# Mutating a minibinder against a Nitrososphaera flavodoxin-like protein

The target was a flavodoxin-like domain-containing protein from Nitrososphaera, possibly just one domain of the full protein.

Target sequence: MKAIVLFDTLFGNTEKIAHSVTKGLQKAGVEAECVNIRAANVEKLHEYDLLALGAPTQYFTASKSMKDFLDRMVELDLKGRCSFAFDTKLDSFMAGSGAKFIEKRLRESGLDIIRKRGSALVIGQKQKEAKKDTLSNATGKVVLKEGMENQFEAIGEELGELLQTSKRKVVGV

Its site included a loop bearing Gln58, Tyr59 and Phe60, a largely hydrophobic stretch from Leu90 to Ala95, the helical Lys100, and the segment from Thr134 to Val142. The binder was a 67-residue minibinder with three helices.

Starting binder: GVEAIRKLMKAVTREGYKKFGDEEDMEKALKKMDEFFDKAEKIKDPKERNEIVMDHFATFIRALFGN

Computed backbone of the complex, before any changes:
Amino acid sequence: MKAIVLFDTLFGNTEKIAHSVTKGLQKAGVEAECVNIRAANVEKLHEYDLLALGAPTQYFTASKSMKDFLDRMVELDLKGRCSFAFDTKLDSFMAGSGAKFIEKRLRESGLDIIRKRGSALVIGQKQKEAKKDTLSNATGKVVLKEGMENQFEAIGEELGELLQTSKRKVVGV
Amino acid sequence: GVEAIRKLMKAVTREGYKKFGDEEDMEKALKKMDEFFDKAEKIKDPKERNEIVMDHFATFIRALFGN
């Protein structure tokens, strides 16, 4: 079983989560690699049994680069392959969901969503360093909320178990 | 004022969800915004009210730039 974890990233947070998912998949015994979409060879995506895609949430949706990548994937025959969507998003009710957009696009392309999308929460860097909120960092750098890498490593392990169970079910019946 | 900020945030949210999202998520976000601003308008101290509203607006701006 082979998996690829494809990511786009702005502050490095989505990249960290993508590596956590990859580590979890490897713990479950899946041959997994983690690739920035800018370096991905789209023509080789058919070689993988699981495609996991992650991007930062920006302006209520996935990043533009991830959306363009999804458009390129439509031209490929990937139907029936397992998939999983994730994003990084602000820990706030006002944040949209890039993962929801990615998941919808994967489903529309005929990929099987083997696990409901995940969102890794980020917080403002000044909020992480200080206990009191300030308004001066509205446009500042964001970092992962504590525990998100561990949580997504566990999700990666779950994905690996689901992938292997799905493969056995198809072969055994 | 407070009402101007409410209107601005709702207008940006509608445009974003109309372009990139879905109507169900849009309506949920707009409802929560109205609940926040309705509660904030009941705060009698203008300094406290403005501080809470500006803090909320800063959070909204941060949510837009990605993560």
């Amino acid at each position: 079983m082979k998996a690829i974890v494809l990511f786009d990233t702005l502050f490095g947070n989505t990249e960290k989560i993508a590596h956590s998912v990859t580590k979890g998949l490897q713990k479950a015994g899946v041959e997994a690699e983690c690739v920035n979409i800018r370096a991905a060879n789209v023509e080789k995506l058919h070689e993988y049994d699981l495609l996991a895609l992650g991007a930062p949430t920006q302006y209520f949706t996935a990043s533009k680069s991830m959306k363009d990548f999804l458009d390129r994937m439509v031209e490929l025959d990937l139907k029936g392959r397992c998939s999983f969507a994730f994003d990084t998003k602000l820990d706030s009710f006002m944040a949209g969901s890039g993962a929801k957009f990615i998941e919808k696009r994967l489903r529309e392309s005929g990929l099987d969503i083997i696990r409901k999308r995940g969102s890794a929460l980020v917080i403002g860097q000044k909020q992480k360093e200080a206990k009191k909120d300030t308004l001066s960092n509205a446009t500042g750098k964001v970092v992962l909320k504590e525990g998100m890498e561990n949580q997504f490593e566990a999700i990666g392990e779950e994905l690996g178990e689901l992938l292997q169970t799905s493969k056995r079910k198809v072969v055994g019946v | 004022g407070v009402e101007a900020i409410r209107k601005l945030m709702k207008a940006v949210t509608r445009e974003g969800y109309k372009k990139f999202g879905d109507e169900e998520d849009m309506e949920k976000a707009l409802k929560k915004m109205d609940e926040f601003f309705d509660k904030a308008e009941k705060i009698k101290d203008p300094k406290e009210r403005n501080e809470i509203v500006m803090d909320h607006f800063a959070t909204f701006i941060r949510a837009l730039f990605g993560n």

Nothing here was measured: the structures and all effects on binding came from computer predictions. Each variant was built on, and compared with, the best design so far, called the reference. Mutations always refer to the binder.

## p.Phe65Arg

Binder Phe65, in helix 3, only grazed target Leu10 and Gln58. Once it became arginine, binding was expected to stay level with the starting design, which remained the reference.

Arg65 made a backbone hydrogen bond to target Gln58, while binder Asn67 lost its bond to the backbone of target Leu90. The ring had probably contributed little.

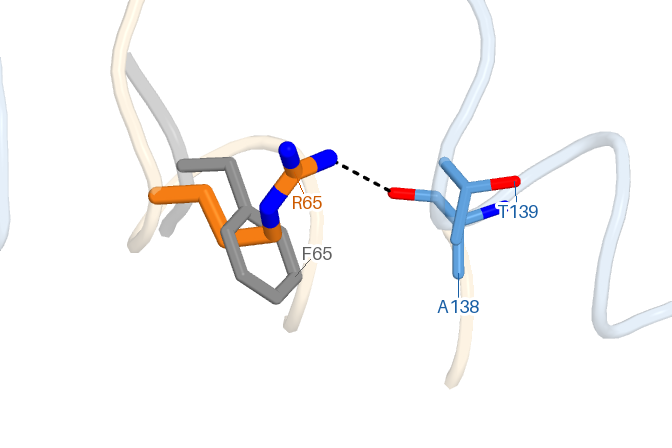
The p.Phe65Arg site beside target Ala138 and Thr139, with the old side chain gray, the new one orange and target residues blue. Throughout, dashed lines are the polar contacts of just the one model drawn; the text counts only contacts that most of the models share.

## p.Arg62Lys

Binder Arg62, in helix 3, lay against target Leu90, Gly124, Gly140 and Val142 and hydrogen-bonded to the backbones of Asn137 and Gly140. When lysine was introduced, the predicted complex was tighter, and this variant became the reference.

Lys62 kept target Leu90, Gly140, Val142 and the Asn137 bond, added Ala138, and gave up Gly124 and the Gly140 bond. Binder Ala58, Ile61 and Ala63 gained contact with target Asn137, Ala138 and Met94, respectively. The slimmer side chain may have let the helix settle closer while still donating a hydrogen bond.

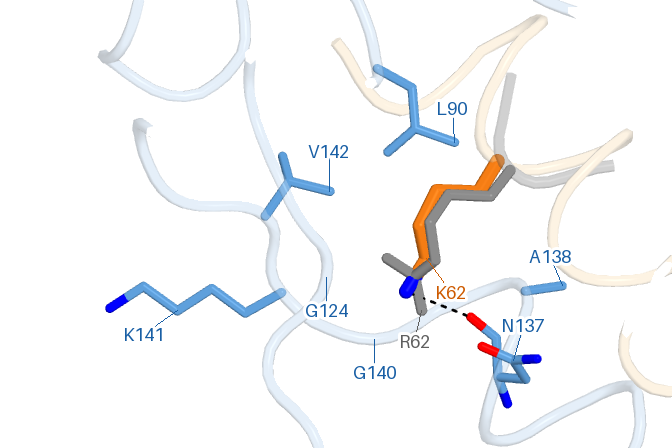
A view of p.Arg62Lys among target Leu90, Asn137, Ala138, Gly140 and Val142.

## p.Phe65Arg on the Lys62 background

In this reference, binder Phe65 touched target Tyr59 and made a backbone hydrogen bond to Gln58. With arginine in its place, modelled affinity was preserved, and the mutation was not kept.

The Tyr59 contact disappeared but the Gln58 bond survived, as a main-chain bond can when the side chain changes.

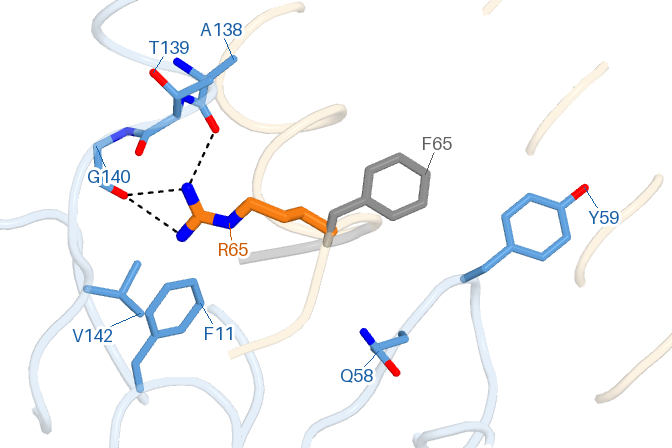
The p.Phe65Arg site with target Phe11, Gln58, Tyr59 and Ala138.

## p.Ala58Phe and p.Leu64Arg

Both positions were in helix 3. Binder Ala58 sat against target Thr134, Asn137 and Ala138, while Leu64 rested on target Tyr59 and Phe60 and shared a backbone hydrogen bond with Tyr59. Once both were replaced, binding was expected to decrease, so the reference stood.

The binder could not be placed reliably. A ring in alanine's small space or a charge against the aromatic loop could each have been responsible.

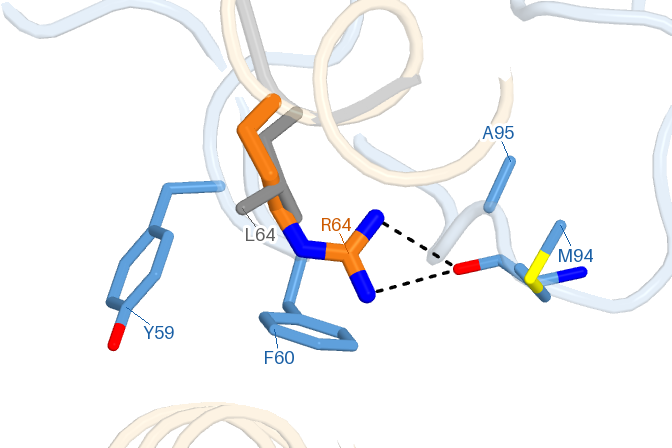
A view of p.Leu64Arg with target Tyr59, Phe60, Met94 and Ala95.

## p.Ala29Ile and p.His56Phe

Binder Ala29, in helix 2, scarcely reached target Phe93, and His56, in helix 3, lay on Phe93 and Met94. When both mutations were introduced, the computed complex was tighter, and both were carried forward.

Ile29 now packed against target Phe93, and Phe56 kept the histidine's partners. Binder Val12 and Phe60 also picked up the target's Phe60. More nonpolar surface over an oily patch was a plausible explanation, though neither mutation was tested alone.

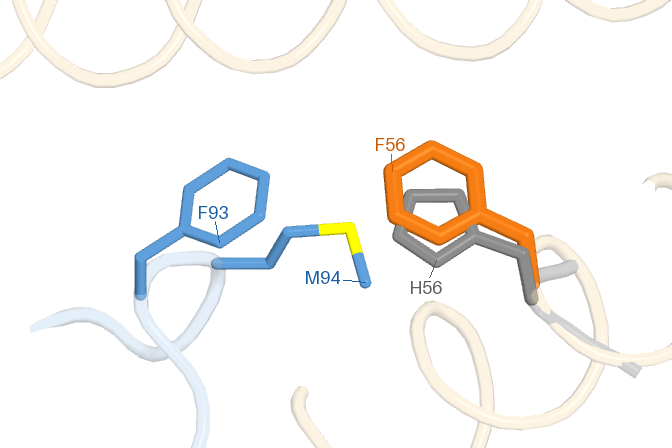
The p.His56Phe site beside target Phe93 and Met94.

## p.Lys32Val and p.Leu64Phe

Binder Lys32, in helix 2, leaned on target Phe93, and Leu64 still held target Tyr59 and Phe60. Where these two mutations were made, predicted affinity fell sharply, and both were dropped.

No trustworthy arrangement of the complex emerged. Valine may have lacked lysine's reach, or the rigid ring may have crowded the loop.

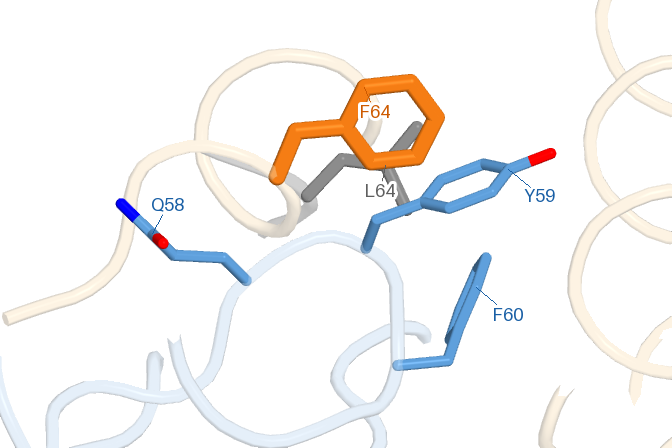
A view of p.Leu64Phe with target Gln58, Tyr59 and Phe60.

## p.Tyr17Val and p.Lys32Ile

Binder Tyr17, in helix 1, contacted target Phe60, and Lys32 contacted target Phe93. Once this pair was changed, binding was expected to decrease greatly, leaving the reference as it was.

Both new residues kept those partners, but binder Val12 and Phe60 lost the target's Phe60. Shrinking the tyrosine may have loosened the packing around that ring. However, both variants with a beta-branched residue at position 32 had fared badly, so that change was also suspect.

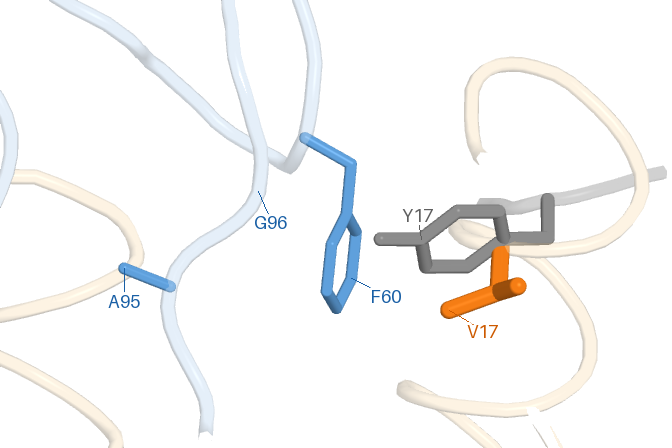
The p.Tyr17Val site with target Phe60, Ala95 and Gly96.

## p.Phe65Arg on the Ile29, Phe56, Lys62 background

Here binder Phe65 just brushed target Leu10, Phe11 and Gln58. When arginine was introduced, the modelled complex was about as tight as before, and phenylalanine stayed.

Arg65 hydrogen-bonded to the backbones of target Ala138, Thr139 and Gly140, and through its own backbone to Gln58. Meanwhile, binder Asn67 lost its bonds to target Thr57 and Leu90 and gained one to Asn13. The gains and losses may have cancelled.

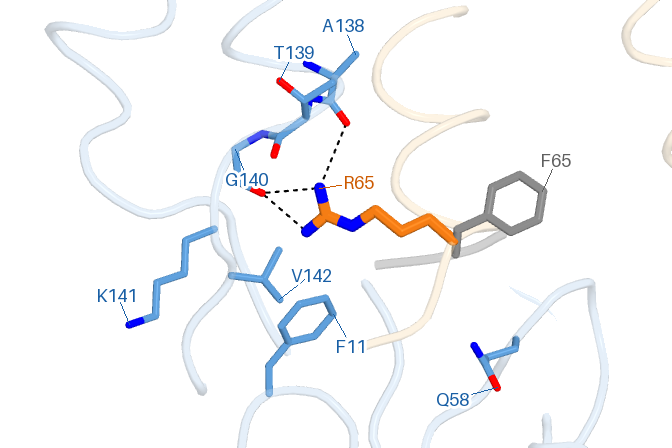
A view of p.Phe65Arg with target Gln58, Ala138, Thr139 and Gly140.

## p.Asp25Asn

Binder Asp25, in helix 2, formed a salt bridge with target Lys100. Where its charge was removed, predicted affinity was preserved, and the reference did not change.

Asn25 had no lasting contact with the target. The bridge was apparently worth little, perhaps because water competes well for surface charges and binder Asp22 could also pair with that lysine.

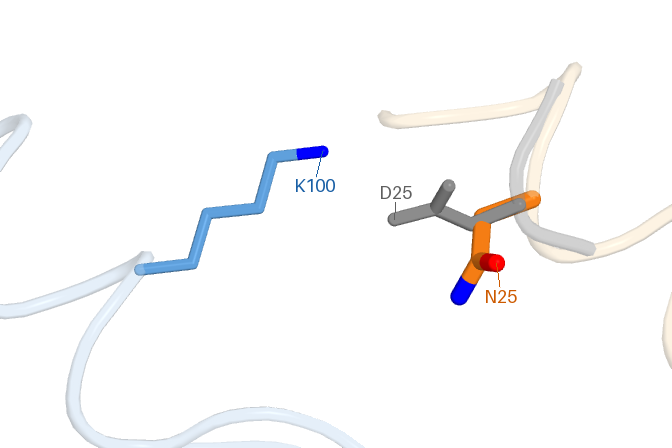
The p.Asp25Asn site beside target Lys100.

## p.Phe56Met and p.Leu64Asn

Binder Phe56 covered target Phe93 and Met94, and Leu64 sat on target Tyr59 and Phe60. Once both were mutated, binding was expected to drop steeply, and the variant was discarded.

Met56 and Asn64 kept the same partners, including the backbone bond to target Tyr59, so the contacts alone did not explain the loss. A polar amide may have suited the aromatic loop poorly, or flexible methionine may have been a poor substitute for a ring.

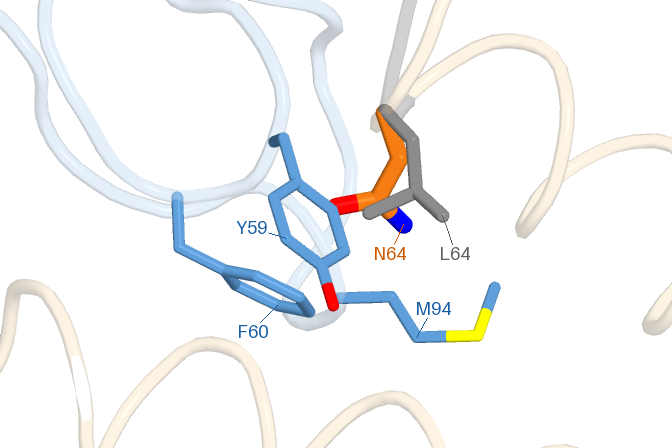
A view of p.Leu64Asn with target Tyr59, Phe60 and Met94.

## p.Gly16Trp and p.Thr59Tyr

Binder Gly16, in helix 1, lay at the fringe of target Tyr59 and Phe60, and Thr59, in helix 3, touched target Met94. When both aromatics were introduced, the predicted complex was far weaker, and neither was kept.

The binding position became uncertain. Either large ring could have demanded more room than the interface offered.

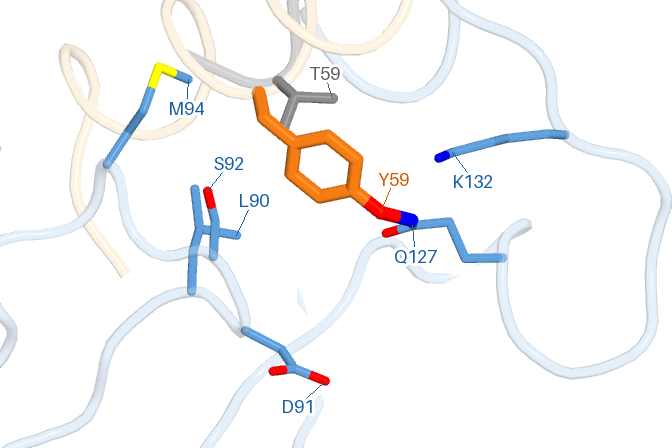
The p.Thr59Tyr site with target Leu90, Asp91, Ser92 and Met94.

## p.Ala63Phe and p.Gly66Ser

Binder Ala63, in helix 3, nestled against target Leu90 and Ala95, while Gly66, in the tail, skimmed target Phe11, Val122 and Val142. Where both were enlarged, computed affinity plunged, so the reference stood.

There was again no dependable model of the complex. Phenylalanine may have overfilled a shallow hollow, or the tail may have needed glycine's backbone freedom.

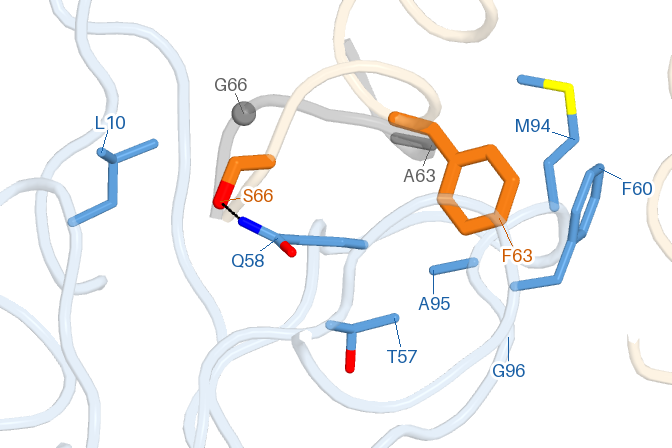
A view of p.Ala63Phe and p.Gly66Ser with target Thr57, Gln58, Phe60, Met94 and Ala95.

## p.Phe20Lys

Binder Phe20, in the loop after helix 1, rested on target Thr61 and Phe101. Once it became lysine, binding was expected to stay level, and the mutation was not adopted.

Lys20 found no stable partner. Binder Val12 exchanged its contact with target Phe60 for a backbone hydrogen bond to Tyr59, and binder Asp22 lost its salt bridge to target Lys100. The ring's contacts seemed dispensable.

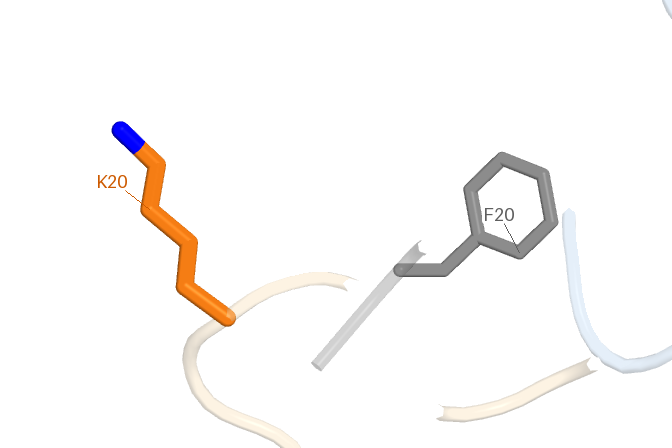
The p.Phe20Lys site, with the old binder laid onto the new pose and no target residue close enough to draw.

## p.Gly16Glu and p.Thr59Ser

Binder Gly16 made only glancing contact with target Tyr59 and Phe60, and Thr59 lay on target Met94. When this pair was introduced, the modelled complex was much weaker, and both were left behind.

Glu16 pressed on target Tyr59 and Phe60, Ser59 only skirted Leu90 and Met94, and binder Ile29 and Met33 came off target Phe93. Added bulk at position 16 may have displaced the binder, which would also fit the tryptophan variant, but losing threonine's methyl group could have mattered too.

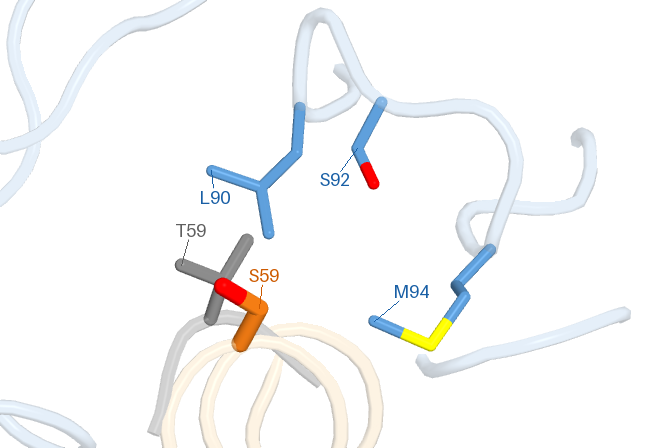
A view of p.Thr59Ser with target Leu90, Ser92 and Met94.

## p.Phe56Glu and p.Phe65Leu

Binder Phe56 lay over target Phe93 and Met94, while Phe65 hardly met target Leu10, Phe11 and Gln58. Where both rings were replaced, predicted affinity declined, and the reference was retained.

Glu56 kept target Met94 but lost Phe93, and Leu65 made a backbone hydrogen bond to Gln58. Since position 65 had tolerated arginine, a carboxylate on the hydrophobic patch was the likelier cause, though it was not isolated.

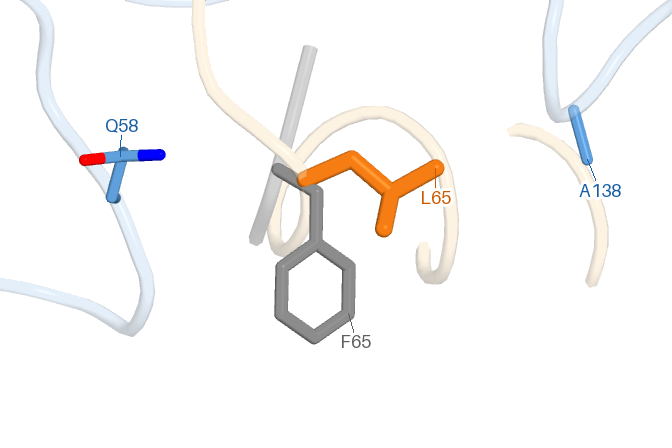
The p.Phe65Leu site beside target Gln58 and Ala138.

## p.Val12Ile

Binder Val12, in helix 1, touched target Tyr59 and Phe60. Once it became isoleucine, binding was expected to remain about the same, and valine stayed.

Ile12 held target Tyr59 but not Phe60. The extra carbon evidently found no useful space to fill.

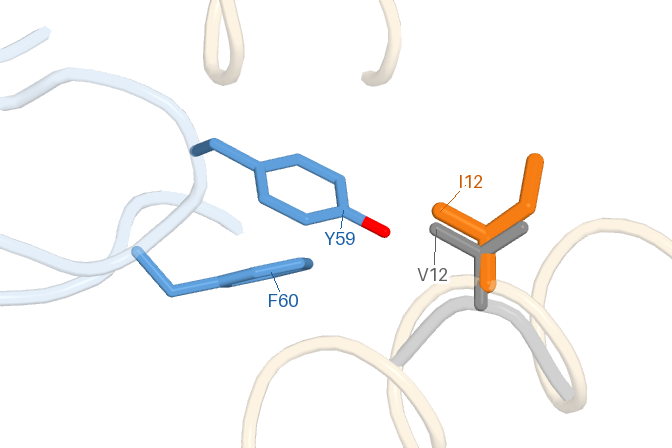
A view of p.Val12Ile with target Tyr59 and Phe60.

## p.Phe20Gly

Binder Phe20 sat against target Thr61 and Phe101. When glycine was introduced, the predicted complex was tighter, and this variant became the reference.

Gly20 had no persistent target contact. Binder Ala58 gained target Asn137, and Val12 lost target Phe60, which hardly explained the improvement. Since lysine had also shed the ring's contacts without a gain, glycine may have helped by letting the loop adopt a more comfortable shape.

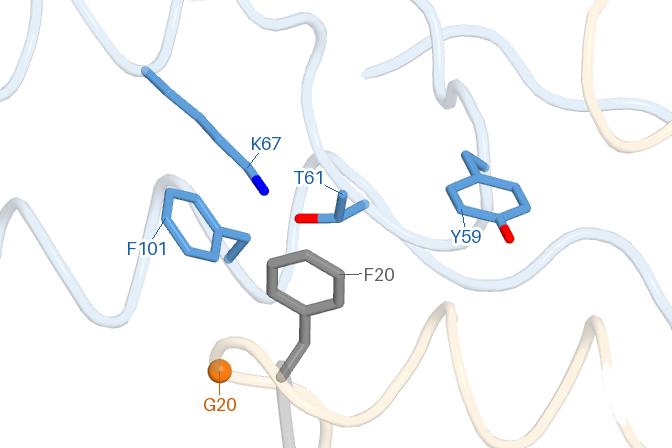
The p.Phe20Gly site with target Tyr59, Thr61, Lys67 and Phe101.

## The resulting design

The best design carried p.Phe20Gly, p.Ala29Ile, p.His56Phe and p.Arg62Lys. It was predicted to bind far better than the start, with a confidently modelled interface.

Final binder: GVEAIRKLMKAVTREGYKKGGDEEDMEKILKKMDEFFDKAEKIKDPKERNEIVMDFFATFIKALFGN

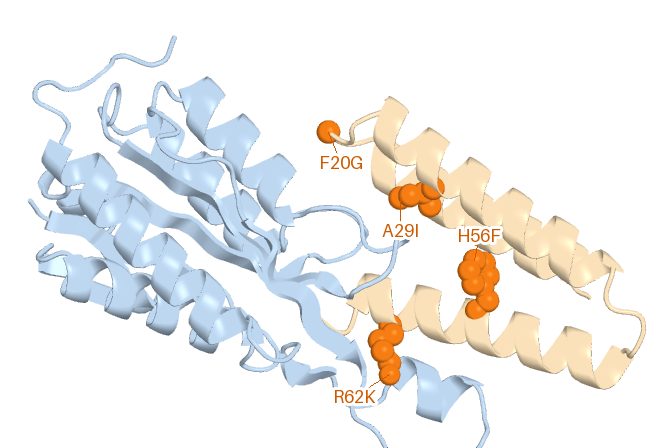
The whole final complex, with the target pale blue, the binder pale orange and side chains that differ from the start as orange spheres.

## What this target wants from a binder

The predictions favored nonpolar cover for target Phe93 and Met94, supplied by binder Ile29, Met33 and Phe56, with Lys32 and Thr59 alongside. Target Tyr59 and Phe60 were met by binder Leu64, which also bonded backbone to backbone, supported by Val12, Thr13, Tyr17 and the binder's own Phe60. Lysine was preferred to arginine at binder position 62, packing on target Leu90, Ala138 and Val142 and bonding to the backbone of Asn137. Binder Asn67, never mutated, tied the tail to target Thr57, Thr88 and Leu90.

Glycine did best of the residues tried at binder position 20. Arginine at 65, isoleucine at 12 and loss of the Asp25 salt bridge made little predicted difference.

The predictions argued against enlarging binder Gly16, Ala58, Ala63 or Gly66, replacing Leu64, Lys32, Tyr17 or Thr59, and putting methionine or glutamate at position 56. All of those warnings came from paired mutations, so they marked risky positions without proving which change did the damage.